User: The target is [ribosomal protein bS18]-alanine N-acetyltransferase from Clostridia.

Target sequence: MEEVLIREGTESDAPEIARIEKLSFPTPWSEEMIVSEMKESLSSFFVASAQDKIIGYYGFLHILDELHILNVAVDPAFRQKGVGAKLIAHLIEKARALSACALTLEVRESNLPAIRLYEKFGFVLSGVRPHYYTDKENALIYWLEL

Starting minibinder: MLSEKDKEALRQLATEVGYAGQGGEPTIEEVIEQFKESNTSDSPEFLEAREEIINYFKKHPYRKR

The two are predicted to dock like this:
């Protein structure tokens, strides 16, 4: 695997984030929604690249002493090559650098690969939000205490 | 400077408005009203953080994927 580099995302990255969104989610954010989110002071985005190609990203809200994860996604062509794990590791290190006490996320109940990855990094199931997604799938609520 | 009680209230606010902003019950407006009735601190830091959270989720109610 070529070296995966992770850097802060900028508005110029929004088209590639939108591309990965469309490949990853039933109701993806548009490029316009991603740009709007990037302008918020509470939000931060990071992109993973290999050979200058964006292959994954994550975003979070920094609310008080917590990071609320907006998304973690990997281009399907680069899945199962450790990119997701690198993104989660980077996110946790970022949370520590920000002196956050915890991270939290929602994940589709059916997304077993993502659930396994979060649990591998020590995230703990704390609840369920019924019919959370537009297709009425439940969300599992995970927390990682730092 | 925020007290631990005020921090916990604001964390709960962020969680509840995030859920409500996904089109669930209660509505985002109902969550905000209930929060303001139950949490009456008037410290500048609390009010600023409260409004920042509220304004974000009102602007971005469609974050679910």
């Amino acid at each position: 695997m070529e070296e995966v580099l992770i850097r802060e995302g900028t508005e110029s990255d929004a088209p590639e984030i939108a591309r990965i969104e469309k490949l990853s989610f039933p109701t993806p954010w548009s490029e316009e929604m991603i740009v709007s989110e990037m302008k918020e002071s509470l939000s931060s985005f990071f992109v993973a690249s290999a050979q200058d190609k964006i292959i994954g990203y994550y975003g979070f809200l920094h609310i008080l002493d917590e990071l609320h994860i907006l998304n973690v996604a990997v281009d399907p062509a680069f899945r199962q090559k450790g990119v997701g794990a690198k993104l989660i590791a980077h996110l946790i290190e970022k949370a520590r650098a920000l002196s956050a006490c915890a991270l939290t996320l929602e994940v589709r109940e059916s997304n077993l690969p993502a659930i396994r990855l979060y649990e591998k990094f020590g995230f703990v199931l704390s609840g369920v939000r019924p019919h959370y997604y537009t297709d009425k799938e439940n969300a599992l609520i995970y927390w990682l205490e730092l | 400077m925020l007290s631990e009680k005020d921090k916990e209230a604001l964390r709960q606010l962020a969680t509840e408005v995030g859920y409500a902003g996904q089109g669930g019950e209660p509505t985002i407006e109902e969550v905000i009203e209930q929060f303001k009735e139950s949490n009456t601190s008037d410290s500048p830091e609390f009010l600023e953080a409260r409004e920042e959270i509220i304004n974000y989720f009102k602007k971005h109610p469609y974050r679910k994927r």

Advisor: All structures and binding effects here are predicted from modelled interfaces, not measured.

User: I'm thinking about Lys64Arg for the binder. Worth it?

Advisor: Not for binding; no change is expected. In the binder's C-terminal loop, lysine rests against the target's Tyr132, Tyr133 and Thr134. Arginine, also long and positive, keeps both tyrosines, which may be enough. The starting design remains our reference.

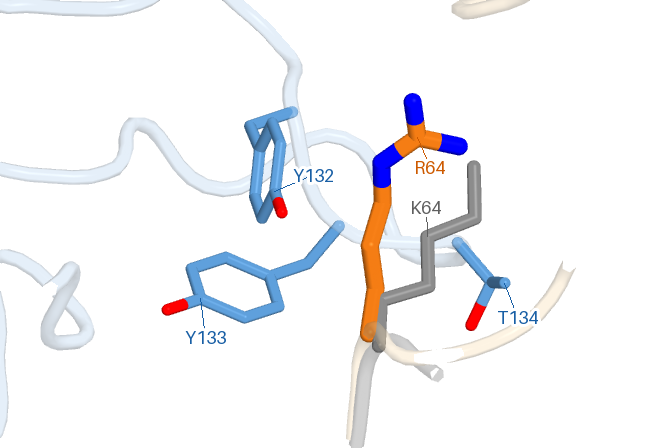
Lys64Arg, with the old side chain gray, the new one orange, and target Tyr132, Tyr133 and Thr134 blue. These views use one predicted model apiece and draw its polar contacts as dashes; a bond that most other predictions lack is treated as absent in the text.

User: Would swapping the reference for the Val17Leu variant improve our hit?

Advisor: Yes, a predicted improvement. Neither side chain at this helix 1 position steadily touches the target, and binder Lys64 loses its contact with target Tyr133, so the contacts don't explain the gain. This variant becomes the reference.

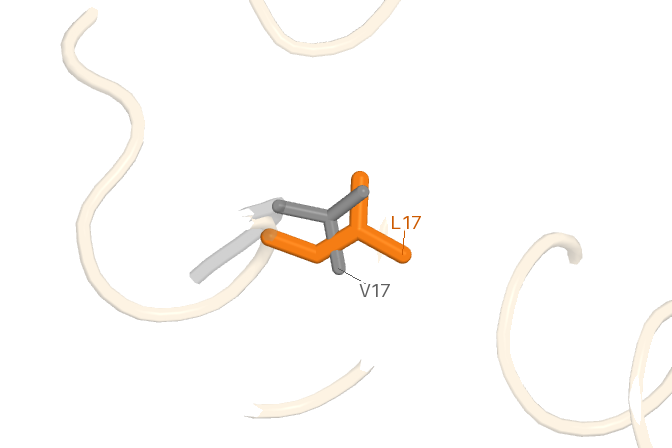
Val17Leu, with no target residue near enough to draw.

User: Is complex formation favoured or disfavoured by Lys59Arg with Tyr62Gln?

Advisor: Favoured, in the model. Arginine preserves the salt bridge from helix 3 to target Glu40, while loop residue 62 only grazes target Trp29 and Met33, before and after. A new salt bridge between binder Glu16 and target Arg129 may contribute. Neither mutation can be credited alone, and both carry forward.

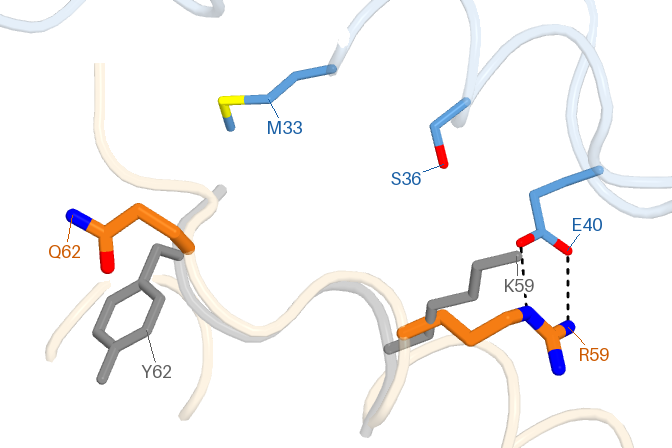
Lys59Arg and Tyr62Gln beside target Met33, Ser36 and Glu40.

User: Should the Tyr19Asp variant be considered a downgrade from the reference?

Advisor: Yes, a predicted downgrade. The helix 1 tyrosine lies against the target's Glu106, Arg129, Tyr132 and Ile141. Aspartate reaches only Arg129, forming a salt bridge as binder Glu16 loses its own. That charge pair apparently can't replace the ring's broad packing.

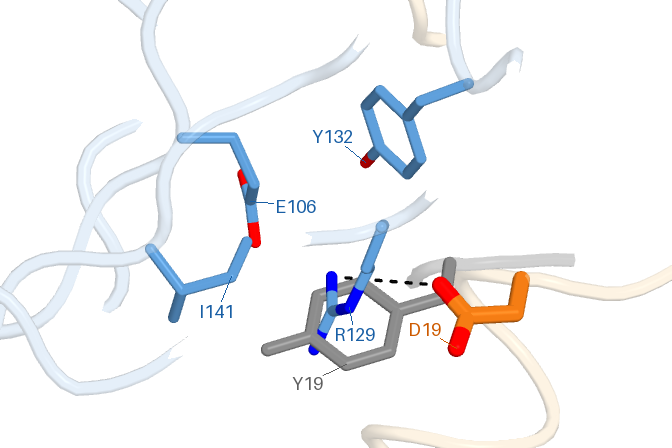
Tyr19Asp among target Glu106, Arg129, Tyr132 and Ile141.

User: Is Arg11Lys bad news for binding?

Advisor: No, good news: predicted binding rises. Lysine keeps the salt bridges from helix 1 to target Asp65 and Glu66 and adds packing against target Leu64. That fit may explain the gain, although binder Glu16 and Ile53 loosen from target Arg129 and Ile63, respectively. Lys11 joins the reference.

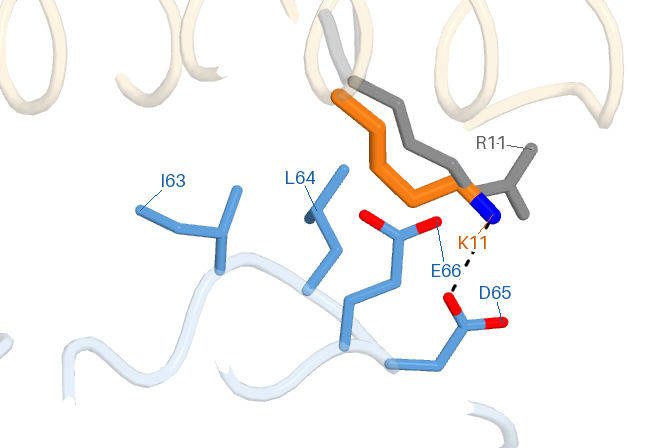
Arg11Lys beside target Ile63, Leu64, Asp65 and Glu66.

User: What's your verdict on Tyr56Lys: a help, a hindrance, or neither?

Advisor: A major hindrance, by prediction. In helix 3, tyrosine hydrogen-bonds to the target's Glu37 and nestles against its Glu40, Leu42 and Leu61. The lysine variant can't be placed reliably. Despite the nearby acids, a flexible cation seems a poor substitute for a ring covering hydrophobic surface.

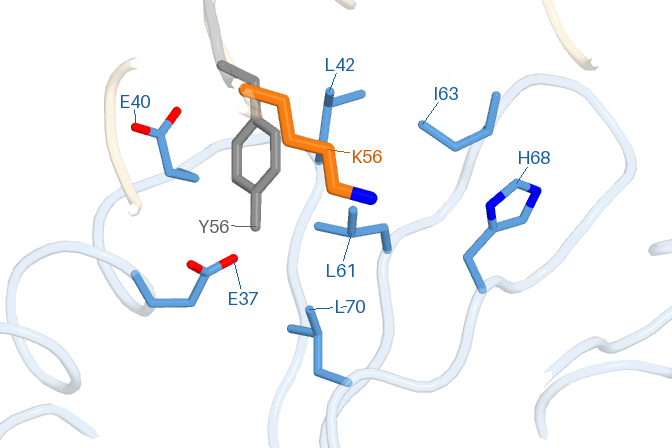
Tyr56Lys overlaid on the earlier pose, with target Glu37, Glu40, Leu42 and Leu61.

User: Is Arg59Asn worth making?

Advisor: Probably not; binding is predicted to fall. Short, neutral asparagine gives up the salt bridge to target Glu40. Binder His60 also loses target Glu37, and binder Gln62 its backbone hydrogen bond to target Trp29, suggesting that the bridge steadies the following loop.

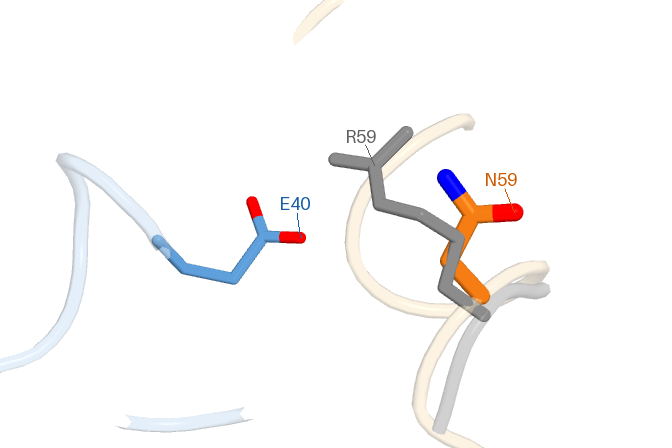
Arg59Asn beside target Glu40.

User: Would a variant with Lys11Ala and Ile53Val improve on the reference?

Advisor: No, it's a large predicted setback. Alanine drops the salt bridges to target Asp65 and Glu66. Binder Lys7 pairs with Asp65 instead, but binder Glu4 brings a like charge close. Residue 53, in helix 3, only brushes target Ile63 either way. The lost charge is a plausible cause, though the mutations aren't separated.

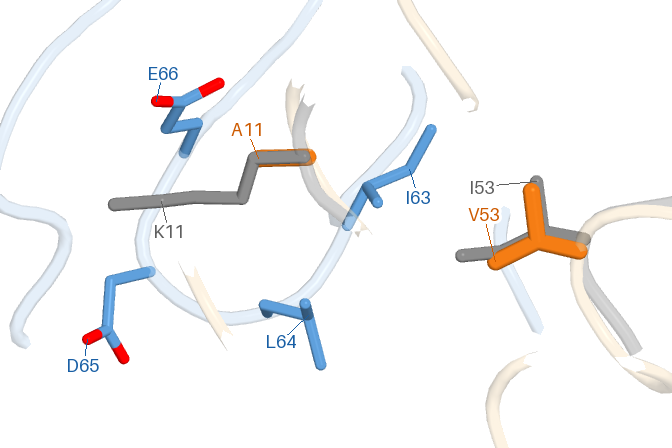
Lys11Ala and Ile53Val with target Ile63, Leu64, Asp65 and Glu66.

User: Do His60Leu and Arg65His together favour or disfavour the complex?

Advisor: They're predicted to disfavour it. Leucine retains the loop's packing but can't make histidine's hydrogen bonds to target Glu37 and Glu40. At the binder's tip, Arg65 sits among the target's Glu21, Phe25, Trp29 and Asn71. Histidine makes hydrogen bonds there, but lacks the Glu21 salt bridge and the bond to target Leu70's backbone. Either mutation could be responsible.

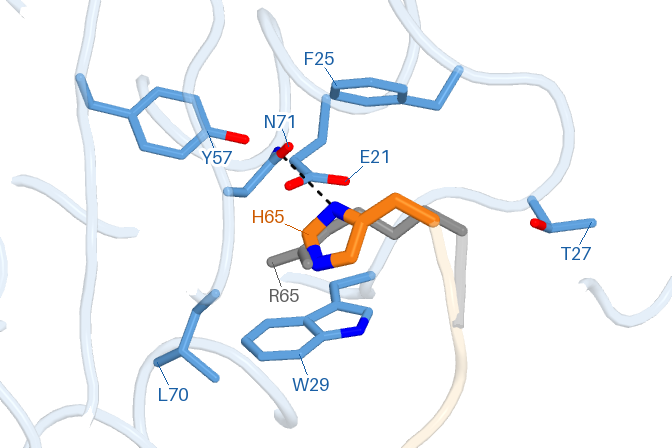
Arg65His among target Glu21, Phe25, Trp29, Leu70 and Asn71.

User: Does the Glu52Thr variant count as a downgrade?

Advisor: Yes, a severe one in the predictions. From helix 3, glutamate hydrogen-bonds to target Ser41 and leans on target Leu42. Threonine may be too short for this and is less suited to helices, but the variant has no dependable pose to inspect.

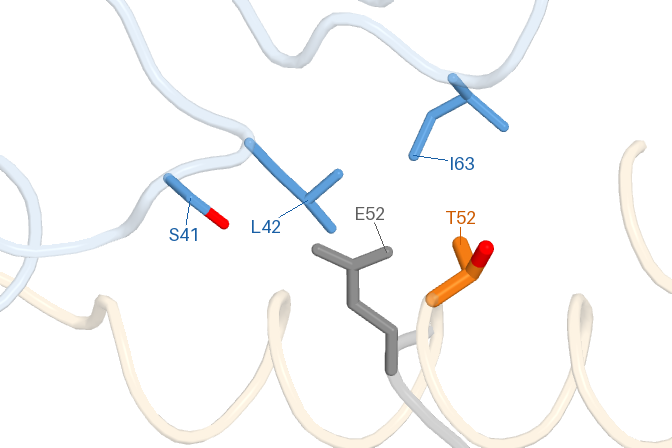
Glu52Thr overlaid on the earlier pose, with target Ser41, Leu42 and Ile63.

User: And is Glu52Lys bad news?

Advisor: Yes, predicted binding suffers badly. Lysine holds neither Ser41 nor Leu42 on the target, the binder shifts, and its His60 loses target Glu37. Length alone seems insufficient here; the carboxylate probably matters.

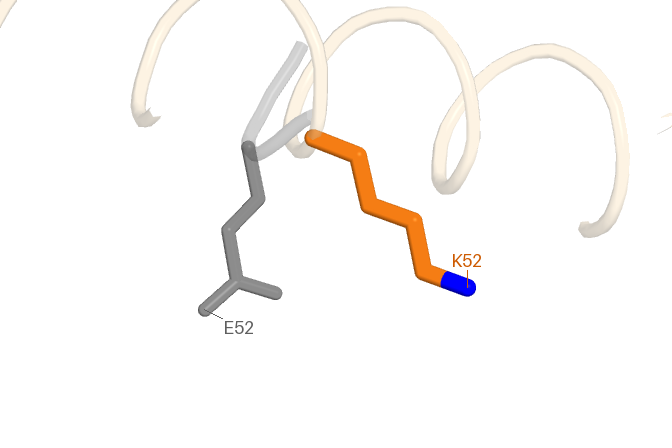
Glu52Lys, with the old binder overlaid on the new pose and no target residue near enough to draw.

User: Does Leu2Met help, hinder, or neither?

Advisor: Neither, according to the model. Both hydrophobic side chains merely skim target Leu64 from the N-terminal loop. Binder Ile53 regains packing against target Ile63 without evident benefit, and the reference keeps Leu2.

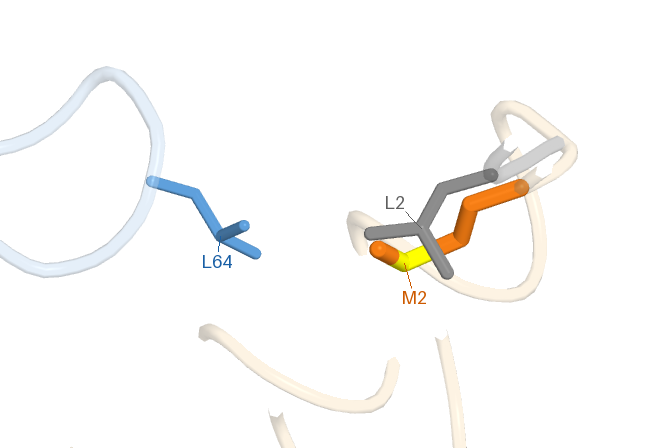
Leu2Met near target Leu64.

User: Would Lys64Leu be worthwhile?

Advisor: Not for binding, which is expected to stay level. Leucine keeps lysine's contact with target Tyr132 and adds the adjacent Tyr133, while binder Gln62 loses its backbone bond to target Trp29. Charge seems dispensable at this position, but Lys64 stays.

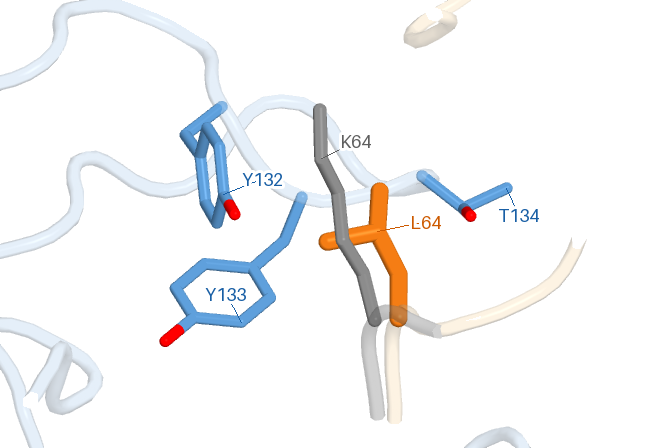
Lys64Leu beside target Tyr132, Tyr133 and Thr134.

User: Would switching to Ala14Val plus Arg65Gln improve our hit?

Advisor: No, a computed setback. In helix 1, valine touches target Ile63 just as alanine does. Glutamine hydrogen-bonds to target Glu21 and Asn71 but forfeits the salt bridge and the bond to target Leu70. Binder Tyr19, His60 and Gln62 also lose contacts. Arginine's absence may explain this, though valine could contribute.

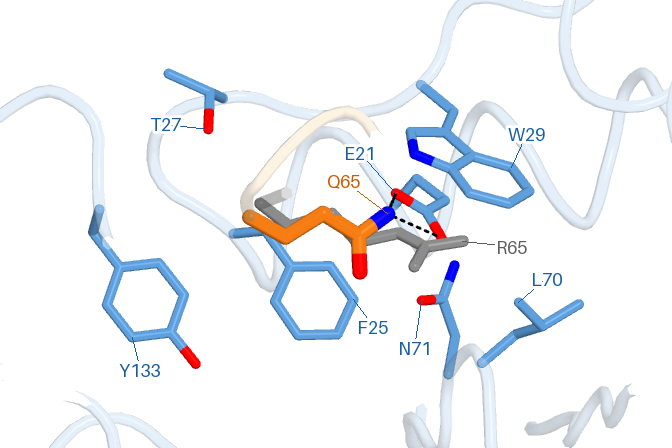
Arg65Gln among target Glu21, Phe25, Trp29, Leu70 and Asn71.

User: Is the complex favoured or disfavoured by Lys11Ser with Tyr19Phe?

Advisor: Disfavoured, the prediction says. Serine trades lysine's salt bridges for a hydrogen bond to target Glu66, while binder Lys7 picks up target Asp65. Phenylalanine keeps most of the ring's packing but, lacking the hydroxyl, misses target Glu106. Binder Glu52 also loses its bond to target Ser41. The cost can't be assigned to either mutation.

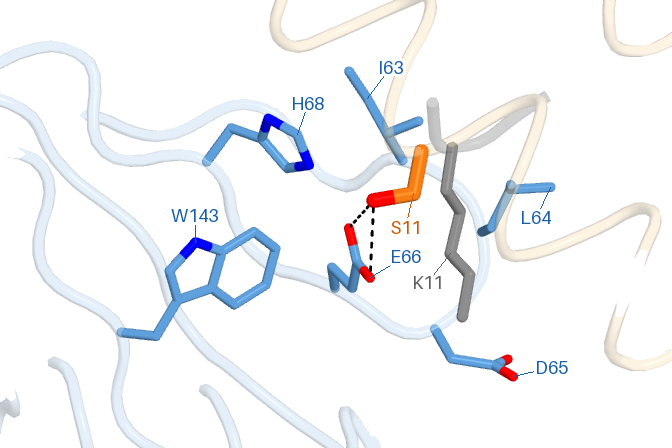
Lys11Ser near target Leu64, Asp65, Glu66 and His68.

User: Should we regard Leu10Arg with Arg65Glu as a downgrade?

Advisor: Yes, a steep predicted downgrade. The variant has no trustworthy pose. Arginine puts charge where helix 1 meets the target's hydrophobic Leu64, and glutamate would face the target's acidic Glu21. Either mismatch could be to blame.

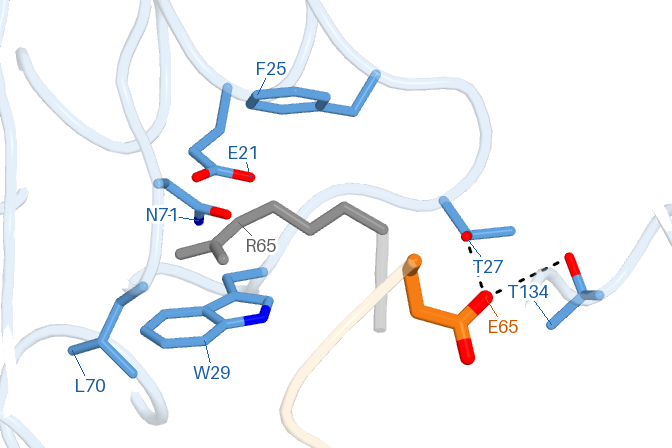
Arg65Glu with target Glu21, Phe25, Trp29, Leu70 and Asn71.

User: Is Arg65Leu on its own bad news?

Advisor: Yes, modelled binding suffers. Leucine keeps contact with target Phe25 and the backbone hydrogen bond to target Arg108, but loses the target's Glu21, Trp29, Leu70 and Asn71. This single mutation suggests that the pocket wants arginine's reach and charged, hydrogen-bonding tip.

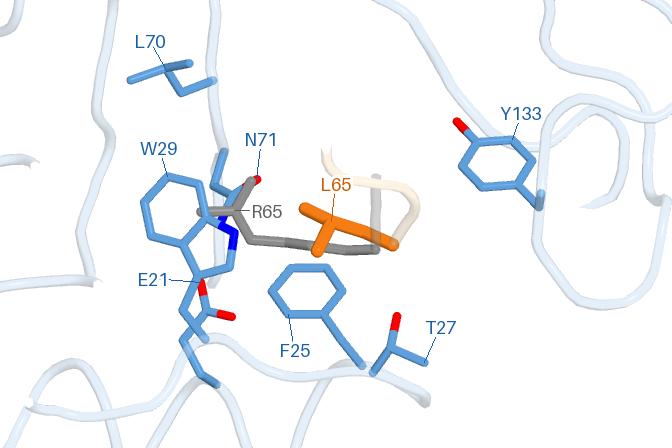
Arg65Leu among target Glu21, Phe25, Trp29, Leu70 and Asn71.

User: Your verdict on Lys11Asp: help, hindrance, or neither?

Advisor: A large predicted hindrance. Aspartate still touches target Leu64 and Glu66, but now sets a negative charge beside the target's Asp65 and Glu66. Binder Glu4 approaches Asp65 too. Repulsion probably outweighs the salt bridges gained by binder Lys7 and Glu16.

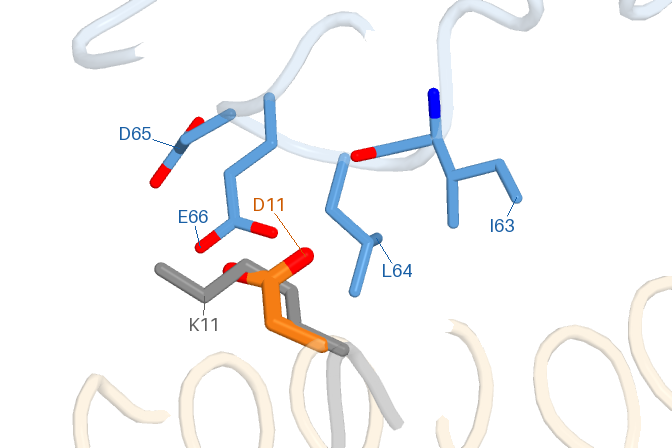
Lys11Asp beside target Ile63, Leu64, Asp65 and Glu66.

User: I'm considering Glu16Tyr with Ile53Val. Worth it?

Advisor: Probably not; weaker binding is expected. In the reference, Glu16 in helix 1 and Ile53 in helix 3 only graze target Arg129 and Ile63, respectively, and neither replacement makes a steady contact. Such faint contacts don't explain the drop or identify which mutation causes it.

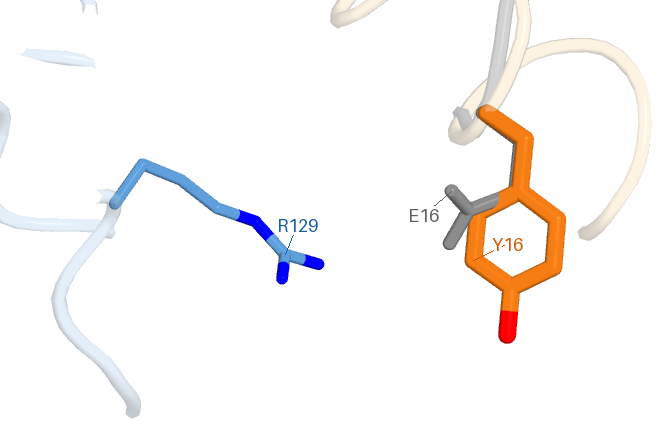
Glu16Tyr near target Arg129.

User: Which design comes out best overall?

Advisor: The one carrying Arg11Lys, Val17Leu, Lys59Arg and Tyr62Gln. It is predicted to bind far better than the start, with a confidently modelled interface.

Final sequence: MLSEKDKEALKQLATELGYAGQGGEPTIEEVIEQFKESNTSDSPEFLEAREEIINYFKRHPQRKR

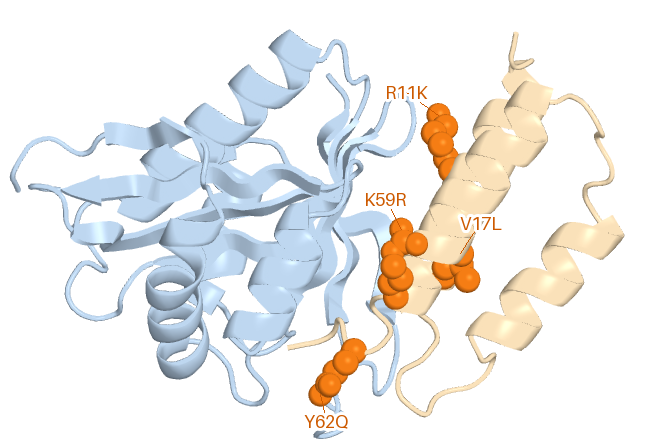
The final complex, with the target pale blue, the binder pale orange and the mutated side chains as orange spheres.

User: What does this target want from a binder?

Advisor: The predictions favour positive side chains facing its acids: binder Lys11 at target Asp65 and Glu66, where lysine beats arginine; binder Arg59 at target Glu40; and binder Arg65 in the pocket around target Glu21. They also favour tyrosines at binder positions 19 and 56 for broad packing, and glutamate at 52 for target Ser41 and Leu42.

Binder Leu10, Ala14 and Phe57 cover the target's hydrophobic Leu64, Ile63 and Leu61, and binder His60 bonds to target Glu37 and Glu40, though no variant isolates their contributions. Binder positions 2 and 64 tolerate the replacements tried, and 17 prefers leucine to valine without steady target contact.

For predicted binding, avoid reversing the charge at 11 or 52, putting threonine at 52, replacing either tyrosine with a charged residue, or giving up the salt bridges at 59 and 65.